Designing a nanobody against holo-[acyl-carrier-protein] synthase

The site on this alphaproteobacterial holo-[acyl-carrier-protein] synthase posed a problem of mixed chemistry. Hydrophobic side chains from strands, a helix and loops lay among charged groups and backbone, so a binder had to bury greasy surface without stranding polar atoms. All structures and changes in binding described here were predicted computationally, and none was checked by measurement.

Target sequence: MILGIGTDIVNIDRIGKIYNKFPHRFAHRILSTQEEVIYGQFQNNEQKIRYLAKRFAAKEAFVKALGIGMGDISFRDISILNDARGKPYIKFAKTIEFNMELSISDEHDYAVAFVVLWA

Starting nanobody sequence: QVQLVESGGGLVQAGGSLRLSCAASGIKFRLSEFAWYRQDPGKQRALVARINLFGITSYDDSVKGRFTISRDNAKNTVHLQMNSLKPEDTAVYYCNARLHGSEEEYWGQGTQVTVSS

The predicted pose of the binder on its target:
Amino acid sequence: MILGIGTDIVNIDRIGKIYNKFPHRFAHRILSTQEEVIYGQFQNNEQKIRYLAKRFAAKEAFVKALGIGMGDISFRDISILNDARGKPYIKFAKTIEFNMELSISDEHDYAVAFVVLWA
Amino acid sequence: QVQLVESGGGLVQAGGSLRLSCAASGIKFRLSEFAWYRQDPGKQRALVARINLFGITSYDDSVKGRFTISRDNAKNTVHLQMNSLKPEDTAVYYCNARLHGSEEEYWGQGTQVTVSS
Repeated sequence: MILGIGTDIVNIDRIGKIYNKFPHRFAHRILSTQEEVIYGQFQNNEQKIRYLAKRFAAKEAFVKALGIGMGDISFRDISILNDARGKPYIKFAKTIEFNMELSISDEHDYAVAFVVLWA
Repeated sequence: QVQLVESGGGLVQAGGSLRLSCAASGIKFRLSEFAWYRQDPGKQRALVARINLFGITSYDDSVKGRFTISRDNAKNTVHLQMNSLKPEDTAVYYCNARLHGSEEEYWGQGTQVTVSS
């Protein structure tokens, strides 16, 4: 039974403009500690900007799927990680009894994320 | 038949604590959202706290930091821990339930909380 659905589309150029103005502050506000370690390994700004755009879209989609906003939850409480085959998944600080699935896709100009919560 | 039975109300001095309980039956508890409301005599019921099926909570500003809503899916109970109680918290407290995705609400009979100076 589907309990929640969320989607978000992000313009990568717009993320790039925010990144260029606030390169450390923006990343710190969006990324979990675990994601900051991964983020720190990227060599160039294009990789960093695309990583941020995909994480922002995924976290927005997840919050929308939860259905009542974040309450006391920050984006830093959410980790968007990849398994050994590169499939993205959600790790959330609070235990959720239900199943979660995430898909992320991107093109030159946009990143899109889709989250389903089900039982 | 859906039933919500509140307990744990009573008389307490200002600064004290109470723990309210709501036992729910006849509803798919794990798929339901719950709330506590309170009502002063002659006034409308006001939202105090909410908890959805994912465990996400929200609070009225007047109780934030003092009250905690929680749910126990194993026991089909919802709780309101009320700390640092003030005379302004005096009211009848009602448990509210809604099945996720439904507009149909269910109410308990209420439990009186009285906070004396």

Numbering runs sequentially along each chain and follows no antibody scheme. Every mutation was in the nanobody and was made on the parent sequence, meaning the best design up to that step. The starting design could not be placed reliably on the target, so its residues had no contacts that could be assigned.

Step 1. N52L replaced a polar amide in CDR2, with no known partner, by a hydrophobic side chain. Predicted affinity stood below that of the parent sequence. The variant had no reliable binding mode either, so the model offered no structural reason.

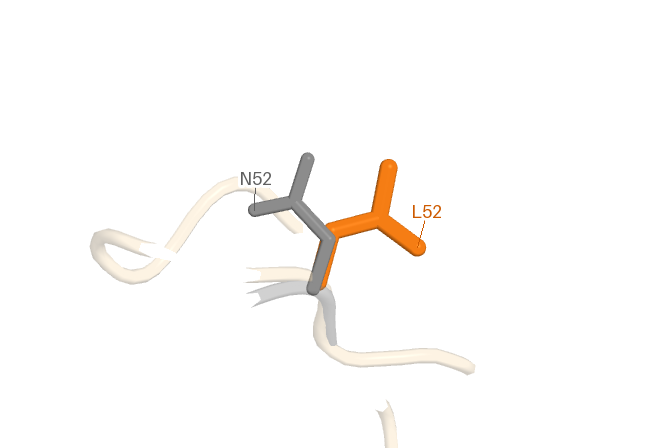
N52L, with the old binder laid onto the new pose and no target residue near enough to draw; close-ups show old side chains in gray, new ones in orange and target residues in blue. These views use one predicted model apiece and draw its polar contacts as dashes; the text follows the consensus of the predictions, so the two can differ.

Step 2. R30Y in CDR1 came with N52R and I56L in CDR2, moving a positive charge between loops. None of the old residues had a defined contact. Afterwards, the computed affinity was lower. The placement remained uncertain, and the loss could not be traced to any one mutation.

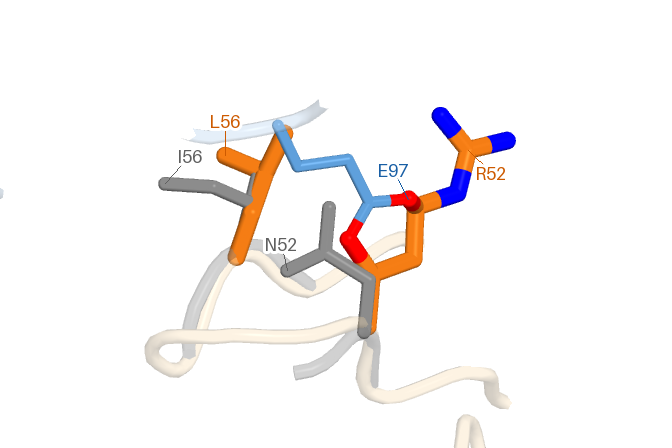
I56L and N52R with target E97, the old binder laid onto the new pose.

Step 3. L53W enlarged a CDR2 side chain, and H100I removed a hydrogen-bonding ring from CDR3, both at positions without assigned partners. This binder was a weaker predicted hit than the parent sequence. The added hydrophobic surface produced no convincing complex.

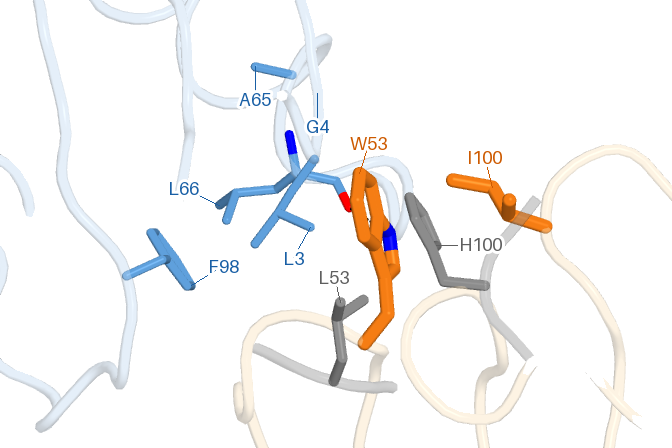
L53W and H100I with target L3, G4, A65, L66 and F98.

Step 4. L53P, F54Y and I56Y rebuilt a hydrophobic stretch of CDR2 whose contacts were unknown. Modelled affinity fell below that of the parent sequence, and the orientation stayed unresolved. Proline restricts the backbone and tyrosine hydroxyls are costly to bury unpaired, but either explanation was conjecture.

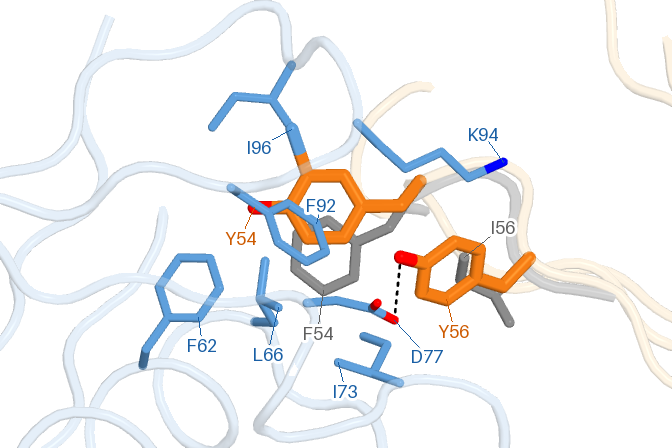
F54Y and I56Y with target F62, L66, I73, D77, F92, K94 and I96, the old binder laid onto the new pose.

Step 5. L31I moved the branch point of a CDR1 side chain, as yet without a known partner, closer to the backbone. The expected affinity was lower. With no trustworthy complex, I could only infer that shape might matter here, since the size was unchanged.

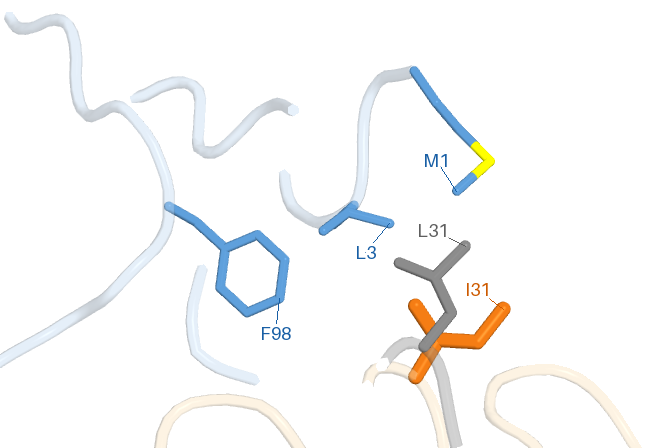
L31I with target M1, L3 and F98.

Step 6. L53Y put an aromatic ring in place of the CDR2 leucine, whose contacts were undefined. The result was a weaker predicted hit, again without a dependable placement. This single mutation showed that leucine was preferred to tyrosine here, though not why.

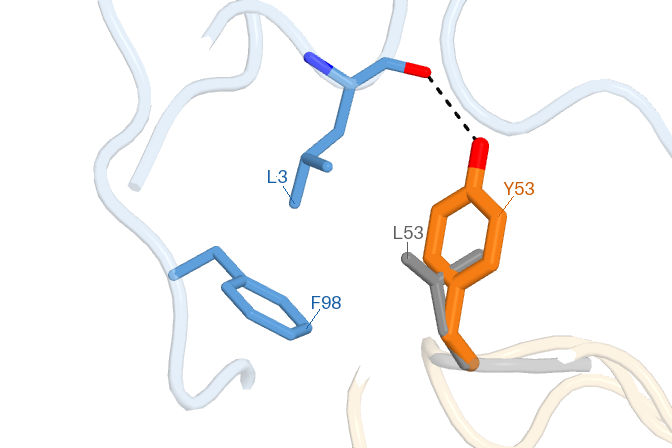
L53Y with target L3 and F98.

Step 7. L31A and N52S shortened side chains in CDR1 and CDR2, neither with an established contact. Computed affinity stood below that of the parent sequence. No credible binding mode emerged, and the two effects could not be separated.

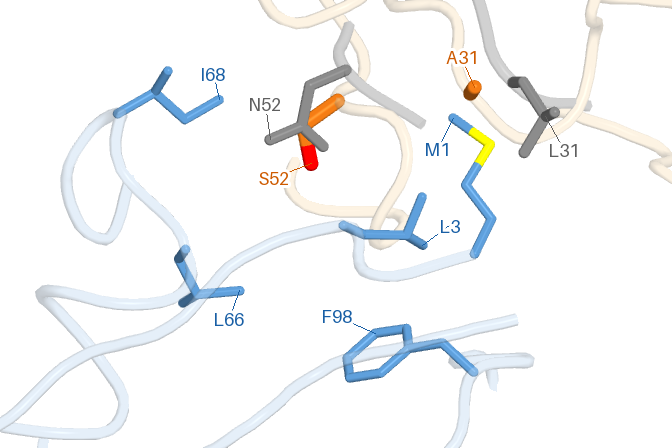
L31A and N52S with target M1, L3, L66, I68 and F98.

Step 8. F54L and T57S removed a ring and a methyl group from CDR2 residues with no assigned partners. The predicted affinity was lower. Lost hydrophobic surface was a possible cause, but the complex was too uncertain to show it.

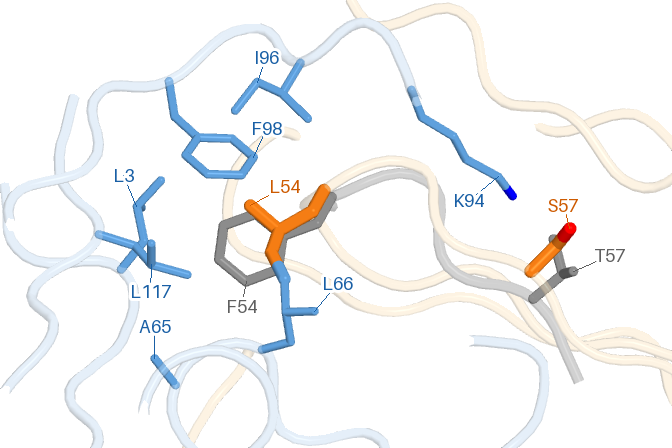
F54L and T57S with target L3, A65, L66, K94, I96, F98 and L117.

Step 9. L31F put an aromatic ring in place of the CDR1 leucine, whose contacts were undefined. This binder was a far stronger predicted hit and became the parent sequence. The nanobody now took a definite position, with F31 against target M1, L3, F98 and A119. A broad, flat ring probably covered this hydrophobic patch better than leucine or isoleucine could, enough to settle the whole interface.

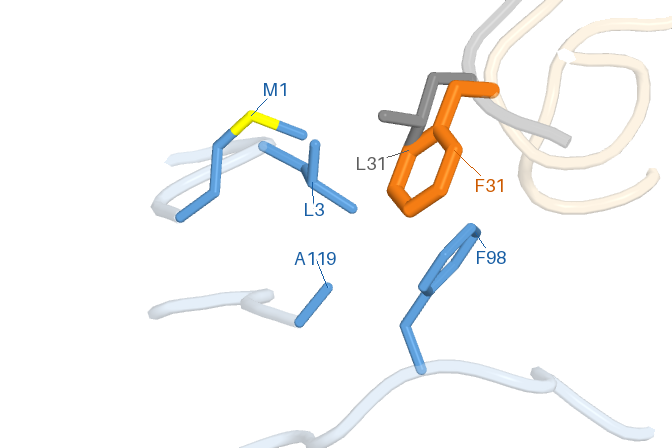
L31F with target M1, L3, F98 and A119.

Step 10. E33D shortened an acidic CDR1 residue that had no persistent contact with the target. Modelled affinity was about level with that of the parent sequence, which was retained. D33 found no lasting partner either, as might be expected for a conservative change outside the contact surface.

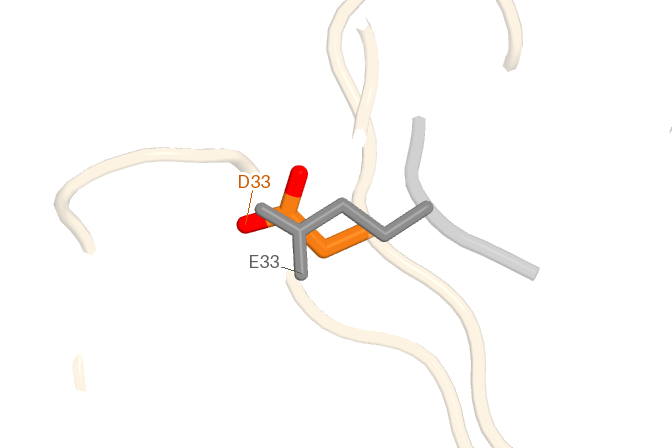
E33D, with no target residue near enough to draw.

Step 11. N52T, G55N and T57D all fell in CDR2. N52 had hydrogen-bonded to the backbone of target L66 and leaned on M70. The G55 backbone had hydrogen-bonded to target K94, while T57 only grazed target M70, D72 and K94. After these mutations the predicted affinity was higher, and all three were carried forward. T52 merely brushed target I68, N55 hydrogen-bonded to the backbone of target T95, and D57 formed a salt bridge with target K94. Pairing that lysine with a carboxylate plausibly outweighed the lost bonds, although no variant isolated its contribution.

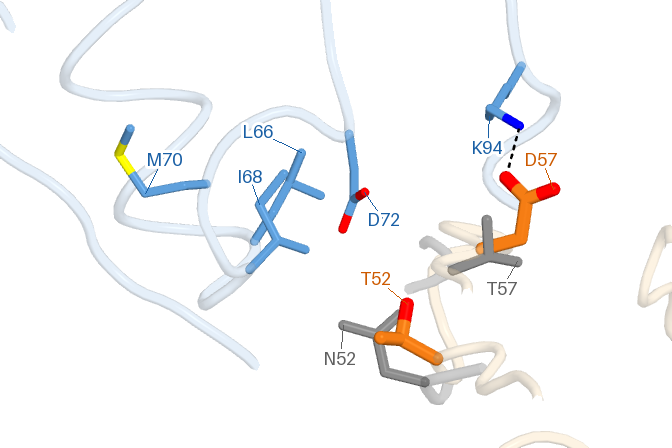
T57D and N52T with target L66, I68, M70, D72 and K94.

Step 12. L53M and D57P in CDR2 came with H100F in CDR3. L53 had rested against target L3 and F98, D57 had paired with target K94, and H100 had hydrogen-bonded to the backbone of target L3. The variant was a much weaker predicted hit and lost its defined placement. Proline cannot form the salt bridge, nor can a phenyl ring replace the histidine's hydrogen bond. Either loss, or altered packing at position 53, could have been responsible.

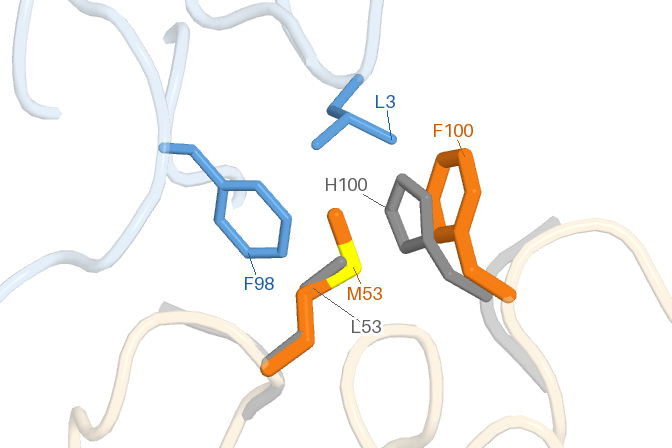
H100F and L53M with target L3 and F98, the variant laid onto the earlier design's pose.

Step 13. F54M exchanged a CDR2 ring for a flexible thioether. F54 had nestled among target L3, L66, I96, F98 and L117. Computed affinity stood far below that of the parent sequence, and the complex could no longer be modelled reliably. Hydrophobicity alone was evidently insufficient, and the pocket probably needed a rigid, nonpolar ring. That reading also fitted the leucine and tyrosine tried here earlier, though both came with other mutations.

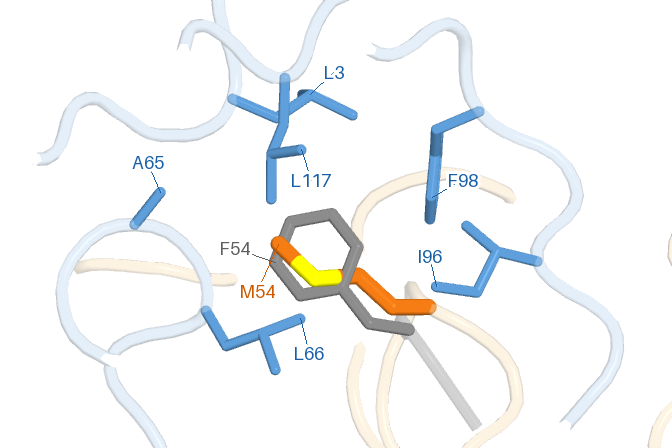
F54M with target L3, A65, L66, I96, F98 and L117.

Step 14. R30K and F31Y changed neighbouring CDR1 residues. R30 had hydrogen-bonded to the backbone of target E97 and lain against F98, while F31 covered target M1, L3, F98 and A119. The predicted affinity was higher, and the pair entered the parent sequence. K30 lay against target E97 and F98 without the hydrogen bond, and Y31 kept the same partners as phenylalanine. The patch apparently tolerated a hydroxyl, but these contacts did not explain the gain or show which mutation supplied it.

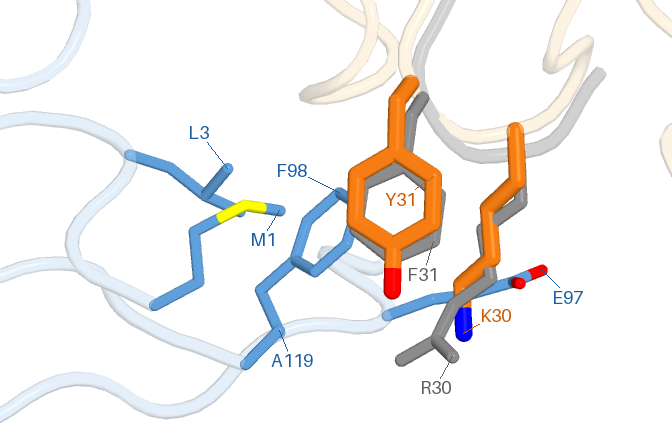
F31Y and R30K with target M1, L3, E97, F98 and A119.

Step 15. K28D reversed a charge in CDR1, while K30R and Y31L restored starting residues. K28 had no lasting contact, K30 lay along target E97 and F98, and Y31 covered target M1, L3, F98 and A119. This binder was a weaker predicted hit than the parent sequence. D28 remained unengaged, and R30 regained its bond to the target E97 backbone. L31 touched target M1, L3 and F98 but no longer reached A119. That smaller footprint was a likely cause, consistent with step 9, although the other mutations may have contributed.

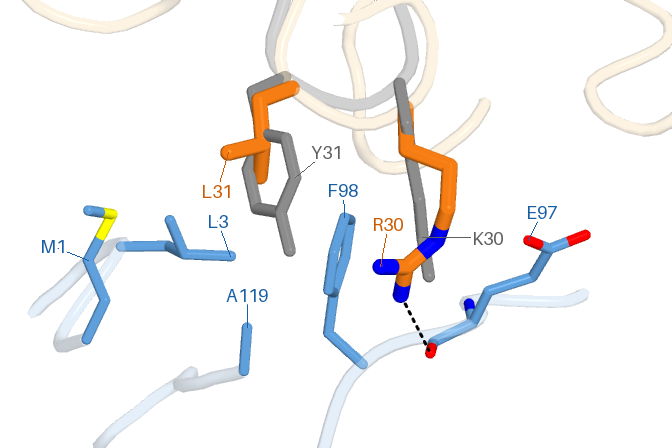
Y31L and K30R with target M1, L3, E97, F98 and A119.

Step 16. E105Q neutralized a CDR3 residue that made no steady contact with the target. Expected affinity stood roughly level with that of the parent sequence, and the mutation was not kept. Q105 likewise stayed unengaged, suggesting that this charge mattered little.

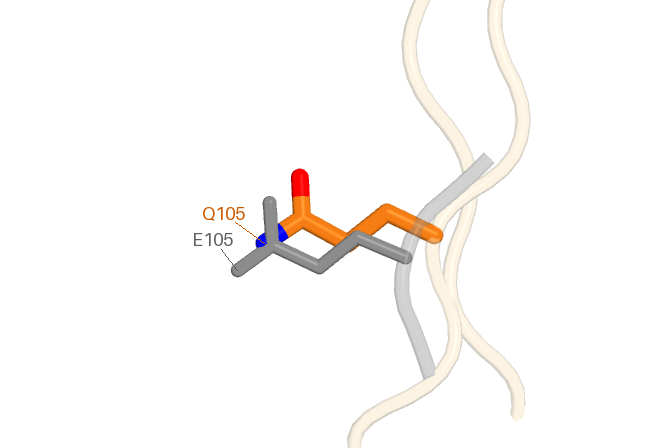
E105Q, with no target residue near enough to draw.

Step 17. L53F and N55Y introduced two rings into CDR2. L53 had sat against target L3 and F98, whereas N55 by now only skimmed target K94 and T95. The predicted affinity was far lower, and no dependable binding mode remained. Crowding near binder F54 was possible, or tyrosine may have suited the loop's backbone less well than glycine or asparagine. The mutations were not separated, but every variant that replaced L53 had fared worse.

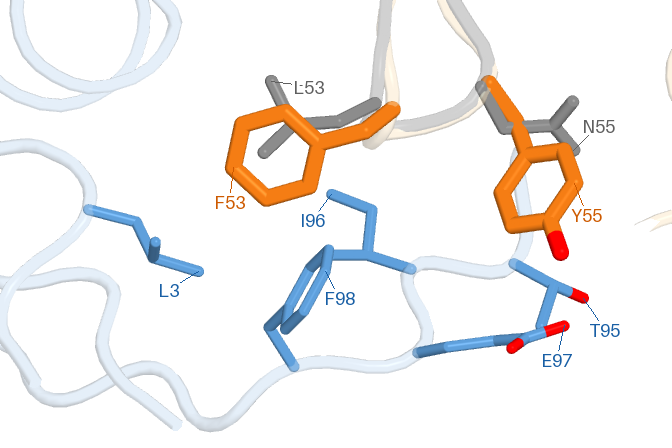
L53F and N55Y with target L3, T95, I96, E97 and F98, the variant laid onto the earlier design's pose.

The best design was the one from step 14, carrying R30K, L31Y, N52T, G55N and T57D relative to the start. Its predicted binding was far stronger than the starting nanobody's, though its modelled interface was only moderately certain.

Final nanobody sequence: QVQLVESGGGLVQAGGSLRLSCAASGIKFKYSEFAWYRQDPGKQRALVARITLFNIDSYDDSVKGRFTISRDNAKNTVHLQMNSLKPEDTAVYYCNARLHGSEEEYWGQGTQVTVSS

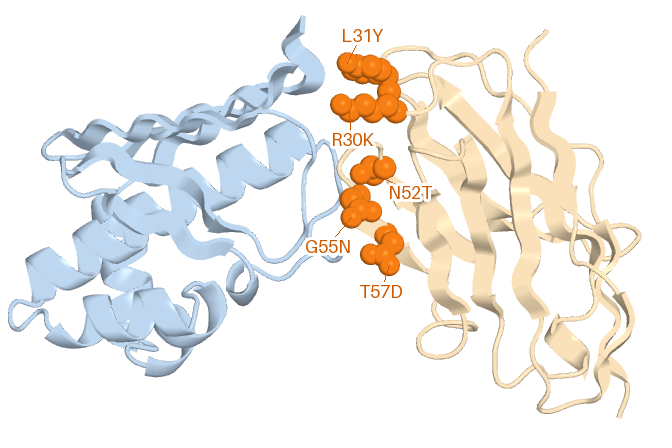
The final complex, with the target in pale blue, the binder in pale orange and side chains that differ from the start as orange spheres.

For this target, the predictions favored two aromatic anchors on the hydrophobic surface around its L3 and F98. Binder position 31 did best with phenylalanine or tyrosine, reaching across to target M1 and A119. Position 54 preferred phenylalanine, set among target L3, L66, I96, F98 and L117. Beside it, aliphatic side chains completed the packing, with binder L53 on target L3 and F98, and binder I56 on target I68, I73 and F92.

Around that core, the favored design placed an acid at position 57 opposite target K94, a lysine at position 30 along target E97 and F98, and a histidine at position 100 bonded to the target L3 backbone. Framework N73 added a hydrogen bond to target E97. None of these was tested alone, so their individual value was less certain. The predictions argued against aliphatic residues at 31, replacing the ring at 54, enlarging L53, and stripping the polar groups from 57 and 100 together. Conservative changes at 33 and 105, which had no steady target contact, made little difference.